# Nanobody design review: pyridoxamine 5'-phosphate oxidase N-terminal domain-containing protein

Target sequence: MAILDQLGAEQYVSVTTYRRNGRAVSTPLWVASDGGALVVWTVEGSGKVKRIRNNPRVKIAPCDVRGRVLGESHPGTAEVLPAAHTERVRRLIVKKYGMAARVLVLSSRLRRGRAGTVAVRITLD

Starting nanobody, numbered sequentially along the chain: QLQLVESGGGLVQAGGSLRLSCTASGSDYDMGWFRQGPGKEREFVAYISWSGSITYYADSVKGRFTISRDNAKNTLYLQMNSLKSEDTAVYYCAAFGILDSLGFVWGKGTRVTVSS

Backbone model:
């Protein structure tokens, strides 16, 4: 629980997902706490979302904006949430990140539409 | 990787004007300007869509600043008029909507100092 709160307070977390051949791919992401879990808001149809649907095992570490790991990596499980959850998670991200998130939501909506983004829930082992 | 390089910062008198530039390694991004004043958090300044057709401004700069882009040159601009001391900050170019990610790519920043 203390680790979950620390990760949820980070500016960025590096989320590591795995290809079918086991190769790791890490992505720096914005993150928010959501009732005993972490949530991220990301692009539907992205590589990370496809990888999570194939293999839900992930690792999470604090990182900088470029993805340079700043602390300990923690194993967890990721779940791509049904579309009904995207708006609530987007609001959590906007609450945490302010105007930067509002501009990103505008940009994403104009480029991808509402259905072009998805929420992912991450629980730690 | 997308690279953003800002230029055009400097020292300018209050009431004066300054034009910032940001060169990107591509043009299919929504873009914007943010700034960070002394002892403050980074704050939004202006946004422009990838086509240039939609713009949006923070209330504090509306009417004084104009964001624009030249996609043939992969360059983003911020025209700053009627500058005030509170506009003193490091100004950052930002790009949004990178293919697989919902995040920002930031430039290194350019310093603007507005003297009284």
């Amino acid at each position: 629980m203390a680790i979950l709160d620390q990760l949820g307070a980070e500016q960025y977390v590096s989320v590591t997902t795995y290809r079918r051949n086991g190769r790791a791919v890490s992505t720096p992401l914005w993150v928010a706490s959501d009732g005993g879990a972490l949530v991220v808001w990301t692009v539907e149809g992205s590589g990370k979302v496809k990888r999570i649907r194939n293999n839900p095992r992930v690792k999470i570490a604090p990182c900088d904006v470029r993805g340079r790991v700043l602390g300990e990596s923690h194993p967890g499980t990721a779940e791509v949430l049904p579309a009904a959850h995207t708006e609530r998670v987007r609001r959590l991200i906007v609450k945490k990140y302010g105007m930067a998130a509002r501009v990103l939501v505008l940009s994403s909506r104009l480029r991808r539409g509402r259905a072009g983004t998805v929420a992912v829930r991450i629980t730690l082992d | 990787q997308l690279q953003l390089v800002e230029s055009g910062g400097g020292l300018v008198q209050a009431g004066g004007s300054l034009r910032l530039s940001c060169t990107a390694s591509g043009s299919d991004y929504d873009m914007g300007w943010f700034r960070q004043g002394p002892g403050k958090e980074r704050e939004f300044v202006a946004y422009i869509s990838w086509s240039g057709s939609i713009t949006y401004y923070a209330d504090s700069v509306k009417g004084r600043f104009t964001i624009s882009r030249d996609n043939a040159k992969n360059t983003l601009y911020l025209q700053m008029n009627s500058l005030k001391s509170e506009d003193t900050a490091v100004y950052y170019c930002a790009a949004f909507g990178i293919l697989d990610s919902l995040g920002f790519v930031w430039g290194k920043g350019t310093r603007v100092t507005v003297s009284s």

All structures and changes in binding described here are computed predictions, not measurements.

## The CDR3 loop and the CDR1 edge

Trial 1 makes the edit L102I in the binder's CDR3. Leu102 rests against target Trp41, Thr42, Val43 and Thr117, all in strands, and Leu104 in a helix. The predicted effect on binding, judged against the starting design as the reference, is a reduction. Ile102 only grazes target Pro28, and binder Tyr47 loses contact with target Ser107. Branching closer to the backbone probably keeps this equally hydrophobic side chain from fitting where leucine does.

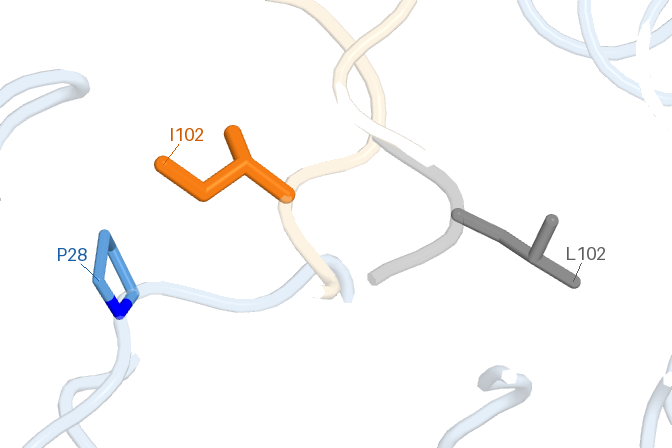
L102I beside target Pro28, with the old binder laid onto the new pose, the old side chain in gray, the new one in orange and target residues in blue. Each close-up shows one of several predicted models, with close polar atoms joined by dashes; the discussion ignores those that don't recur across predictions.

Trial 2, L102D, puts a charge in place of the same leucine, between the target's strands and helix. Incorporating it is predicted to reduce affinity. The variant cannot be placed reliably on the target, so its contacts are unknown, but a carboxylate is plausibly costly to bury in this largely nonpolar site.

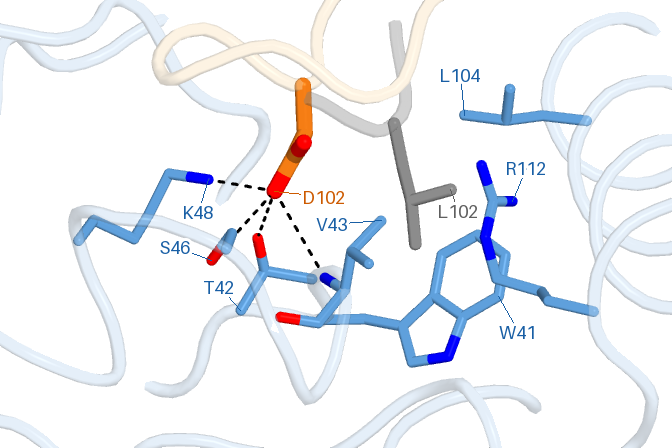
L102D with nearby target residues, including Trp41, Val43, Lys48 and Leu104.

Trial 3 is D28Q in CDR1, where Asp28 forms a salt bridge and a backbone hydrogen bond with target Arg111. With this edit, predicted affinity stays about the same, and the reference is kept. Gln28 retains the backbone bond without the charge pair, suggesting that the salt bridge contributes little.

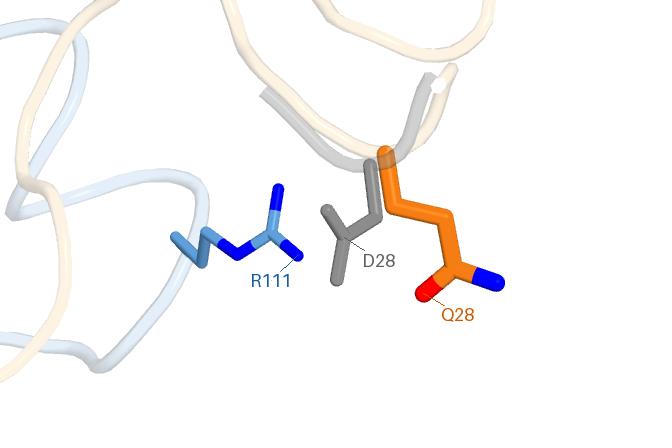
D28Q beside target Arg111.

Trial 4 combines G97L and I98G in CDR3. The Gly97 backbone hydrogen-bonds to target Arg112, which Ile98 only brushes. Judged against the reference, the modelled effect on binding is a reduction. Leu97 finds no lasting partner, and Gly98 scarcely reaches target Leu104. Binder Leu99 takes over target Trp41 and Thr42 from Leu102, while binder Asp100 loses its bond to the backbone of target Gly47. The loop appears to shift, though neither edit can be blamed alone.

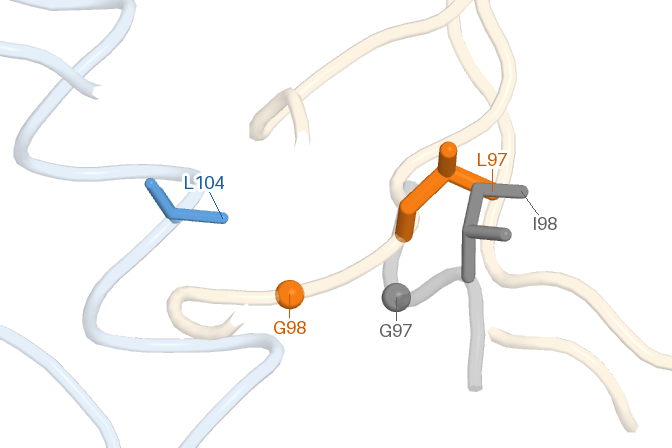
G97L and I98G near target Leu104, with the old binder laid onto the new pose.

Trial 5, L102Y, places an aromatic ring where leucine meets the target's Trp41 strand, Leu104 and Thr117. Incorporating it is expected to reduce affinity. Tyr102 keeps most of that packing and hydrogen-bonds to target Ser108, but gives up Thr117, and binder Asp100 comes away from target Ser46. The ring may disturb the loop's seating more than the new bond repays.

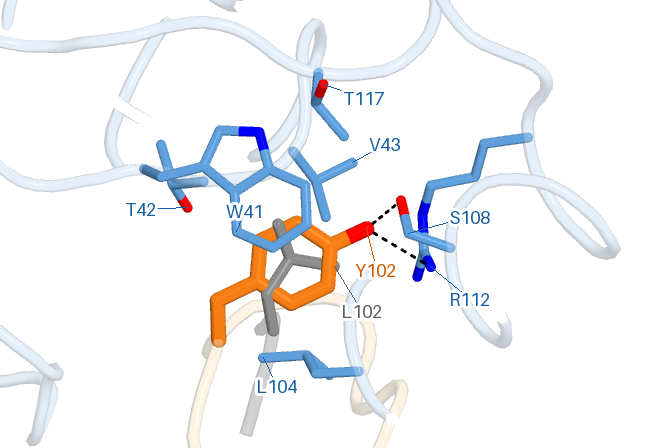
L102Y among target residues including Trp41, Leu104, Ser108 and Thr117.

## The helical face and the strand around target Pro28

Trial 6 pairs F96I with S101N in CDR3. Phe96 lies against target Val103 and Leu104, while Ser101 makes only glancing contact with target Pro28, Val43 and Lys48. With these edits, predicted affinity increases, and both enter the new reference.

Ile96 keeps the same partners. Asn101 settles against target Thr27 and Leu29 and hydrogen-bonds to the backbone of Pro28, although the binder loses its Asp28 salt bridge and the packing of Tyr47 against target Ser107. Asparagine's longer reach to the strand is a plausible source of the gain, but neither edit is tested alone.

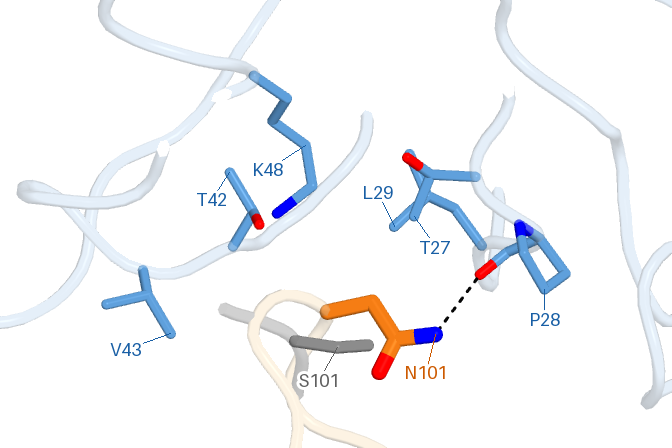
S101N with target Thr27, Pro28, Leu29, Thr42, Val43 and Lys48.

Trial 7, I96V, shortens the side chain lying on target Val103 and Leu104. The computed effect on binding is roughly neutral, so Ile96 stays. Val96 touches both residues as well as target Ser107, suggesting that this patch accepts hydrophobic side chains of different sizes.

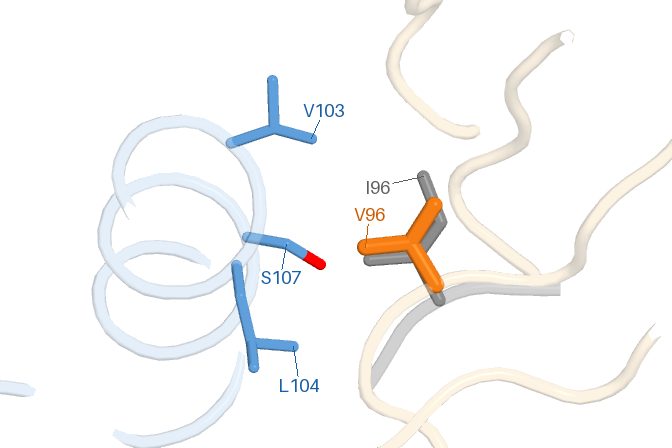
I96V with target Val103, Leu104 and Ser107.

Trial 8 is D30T in CDR1, where Asp30 leans on target Ser107 and hydrogen-bonds to it. Incorporating the edit is predicted to reduce affinity sharply. No dependable bound arrangement emerges, so contacts cannot explain the size of the loss.

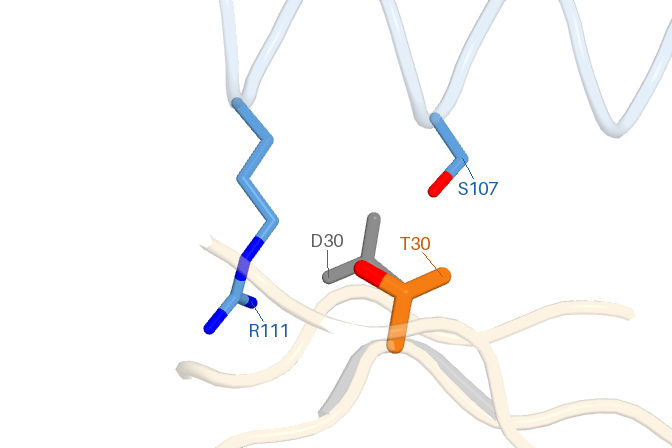
D30T near target Ser107 and Arg111, with the variant laid onto the earlier design's pose.

Trial 9, D28Y, replaces an aspartate that now only skims target Arg111. With this edit, affinity is expected to stay put, and Asp28 remains. Tyr28 makes equally faint contact. Together with D28Q, this suggests a peripheral position where side-chain identity matters little.

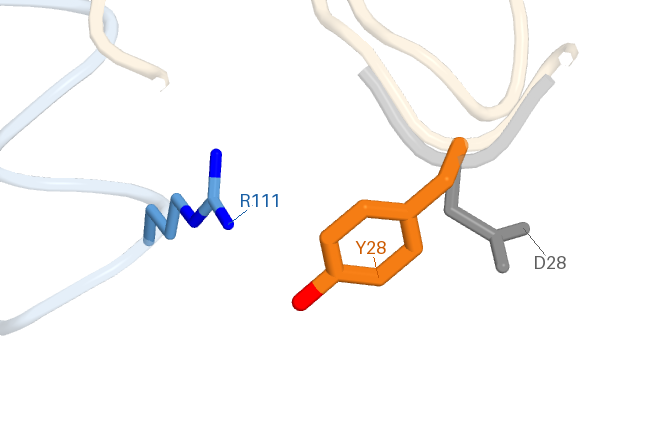
D28Y beside target Arg111.

## Around target Lys48 and the start of CDR2

Trial 10 combines Y47Q, at the start of CDR2, with D100H in CDR3. Tyr47 covers target Val103 and Leu106. Asp100 sits against target Ser46, bonds through its backbone to Thr42 and Lys48, and forms a salt bridge with that lysine. The predicted effect on binding, relative to the reference, is a reduction.

Gln47 touches target Val103 and bonds to its backbone but loses Leu106, while His100 keeps only target Ser46. Among other shifts, binder Gly97 loses its bond to target Arg112. Either reduced helix coverage or looser CDR3 anchoring could be responsible.

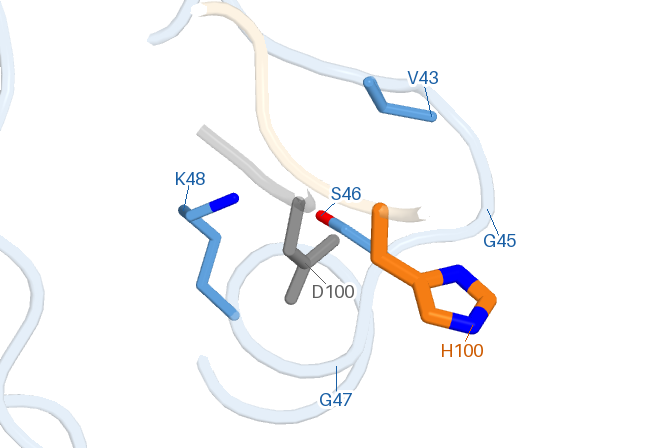
D100H with target Val43, Gly45, Ser46, Gly47 and Lys48.

Trial 11 joins N101Y and L102H. Asn101 holds the target strand from Thr27 to Leu29, and Leu102 occupies the site by target Trp41. Incorporating both is expected to reduce affinity. Tyr101 leaves its strand and merely grazes target Arg112. His102 contacts target Trp41 and Thr42, bonding to the Trp41 backbone, but loses Val43, Leu104 and Thr117. Lost leucine packing would fit the earlier trials, though N101Y may contribute.

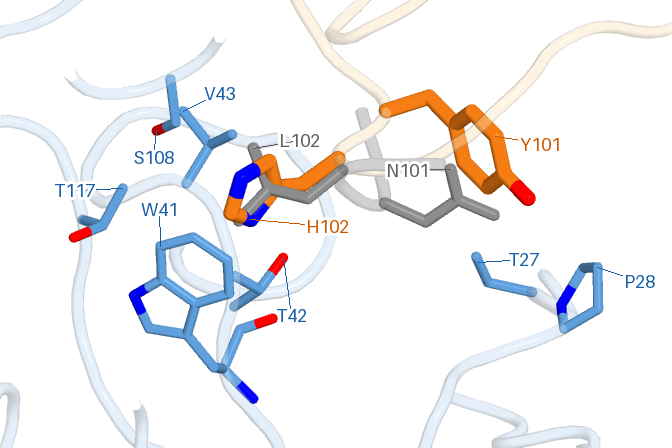
L102H and N101Y with target residues including Thr27, Pro28, Trp41 and Thr42.

Trial 12, Y47I, replaces the ring over target Val103 and Leu106 with a branched aliphatic group. With this edit, predicted affinity falls steeply. The binder's placement is too uncertain for its contacts to be read. Hydrophobicity alone seems insufficient here, and a need for tyrosine's broad ring would also fit trial 10.

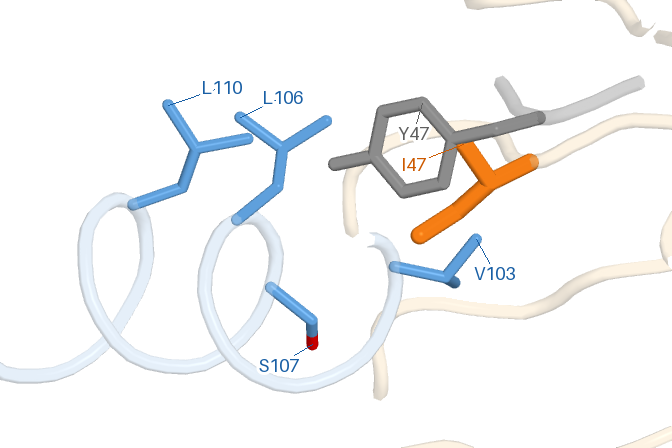
Y47I with target Val103, Leu106, Ser107 and Leu110.

Trial 13 combines D100K and N101T, changing the aspartate paired with target Lys48 and the asparagine bonded to target Pro28. The modelled effect on binding is about neutral, and the reference is unchanged. Lys100 only brushes target Val43, Ser46 and Lys48, and Thr101 hardly reaches Val43. Binder Asp28 regains its salt bridge with target Arg111, but that seemed minor earlier, so the contacts do not readily explain this tolerance.

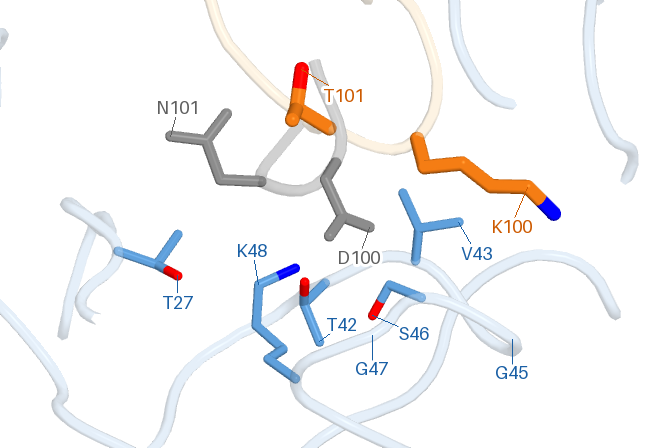
D100K and N101T with target residues including Thr27, Val43, Ser46 and Lys48.

Trial 14, D100I, changes only the aspartate that contacts target Thr42, Ser46 and Lys48. Incorporating it is predicted to reduce affinity. Ile100 rests on target Val43 without the former polar bonds. Binder Leu102 also loses target Thr117, and binder Tyr56 loses target Met99. Since lysine is tolerated alongside N101T, a poor fit for a branched, nonpolar group is a likelier reason than the missing negative charge alone.

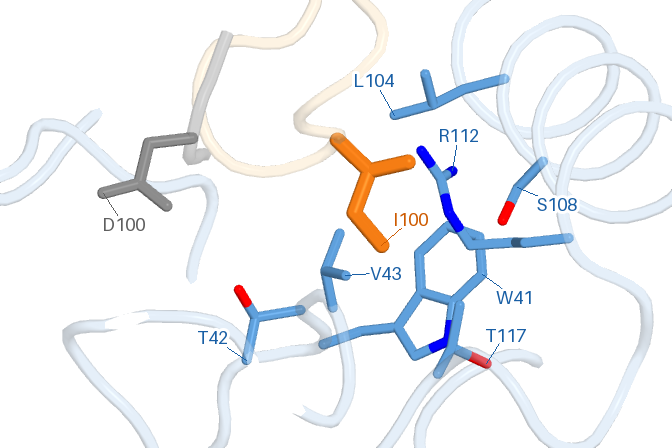
D100I with target residues including Trp41, Thr42 and Val43, the old binder laid onto the new pose.

## The aromatic patch and the helix around target Ser107

Trial 15 is G103Q in CDR3, where Gly103 has only fleeting contact with target Leu104. With this edit, affinity is expected to increase, and the variant becomes the reference. Gln103 lies against target Tyr12 and Trp30 and hydrogen-bonds to the latter. The binder's Asp28 salt bridge returns, while its Leu102 loses contact with target Leu104 and Thr117. Glutamine probably helps by reaching aromatic surface that glycine cannot cover.

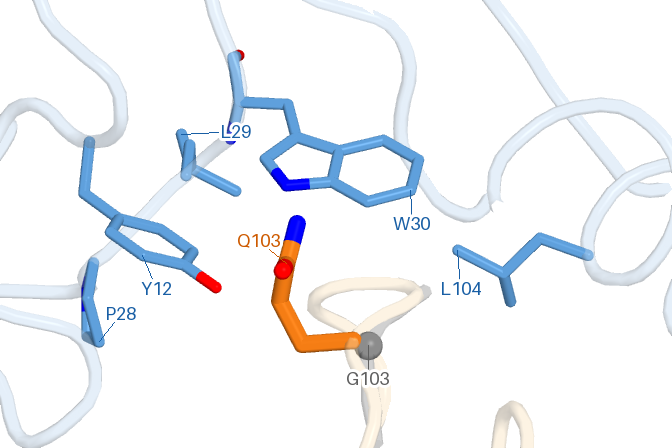
G103Q with target Tyr12, Pro28, Leu29, Trp30 and Leu104.

Trial 16 is D30Y. In the reference, binder Asp30 touches and hydrogen-bonds to target Ser107 and forms a salt bridge with Arg111. The predicted effect on binding is an improvement, and the edit is carried forward.

Tyr30 spreads over target Ser107 and Leu110. Binder Tyr47 gains a hydrogen bond to target Ser107, binder Ile98 meets target Arg111, and binder Tyr56 moves from target Met99 to Leu106. The binder loses its salt bridges to Arg111 and the contact of its Ile54 with target Leu110. Broad packing along the helix appears to outweigh these losses, a compensation that the small threonine of trial 8 presumably cannot offer.

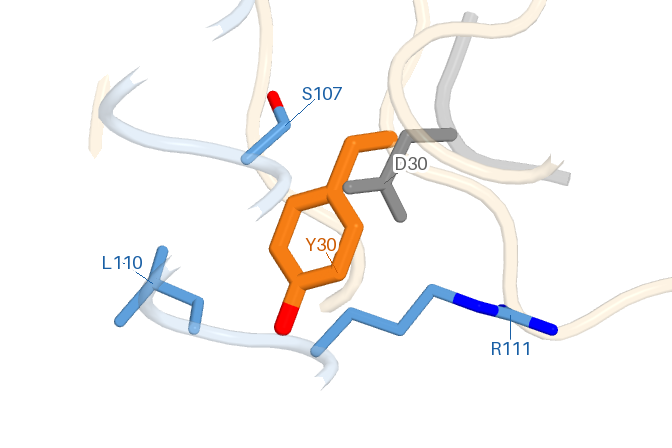
D30Y with target Ser107, Leu110 and Arg111.

## The whole interface

The best design carries D30Y, F96I, S101N and G103Q. Its predicted binding is far better than that of the starting design, with moderate confidence in the modelled interface.

Final sequence: QLQLVESGGGLVQAGGSLRLSCTASGSDYYMGWFRQGPGKEREFVAYISWSGSITYYADSVKGRFTISRDNAKNTLYLQMNSLKSEDTAVYYCAAIGILDNLQFVWGKGTRVTVSS

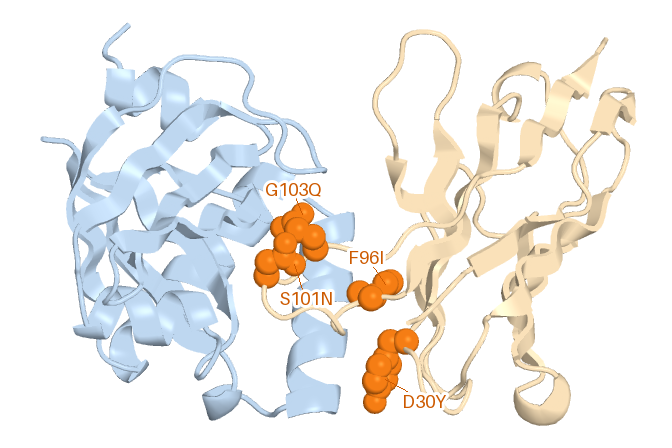
The whole final complex, with the target pale blue, the binder pale orange and side chains that differ from the start as orange spheres.

The predictions favor a binder that covers the target's helical face from Met99 to Arg112 with aromatic and aliphatic groups. Tyrosine is preferred at binder positions 30 and 47, supported by Phe34, Phe44, Tyr56, Phe104 and either isoleucine or valine at 96.

Across the target's strands, they favor binder Leu102 beside target Trp41, flanked by amide side chains: Asn101, introduced together with Ile96, at the target's Pro28 backbone, and Gln103 against target Tyr12. Binder Asp100 and the Gly97–Ile98 pair are worth retaining, while position 28 appears permissive.

They weigh most heavily against threonine at binder position 30 and isoleucine at 47. They also disfavor isoleucine at 100 and every tested replacement of Leu102, even its isomer isoleucine.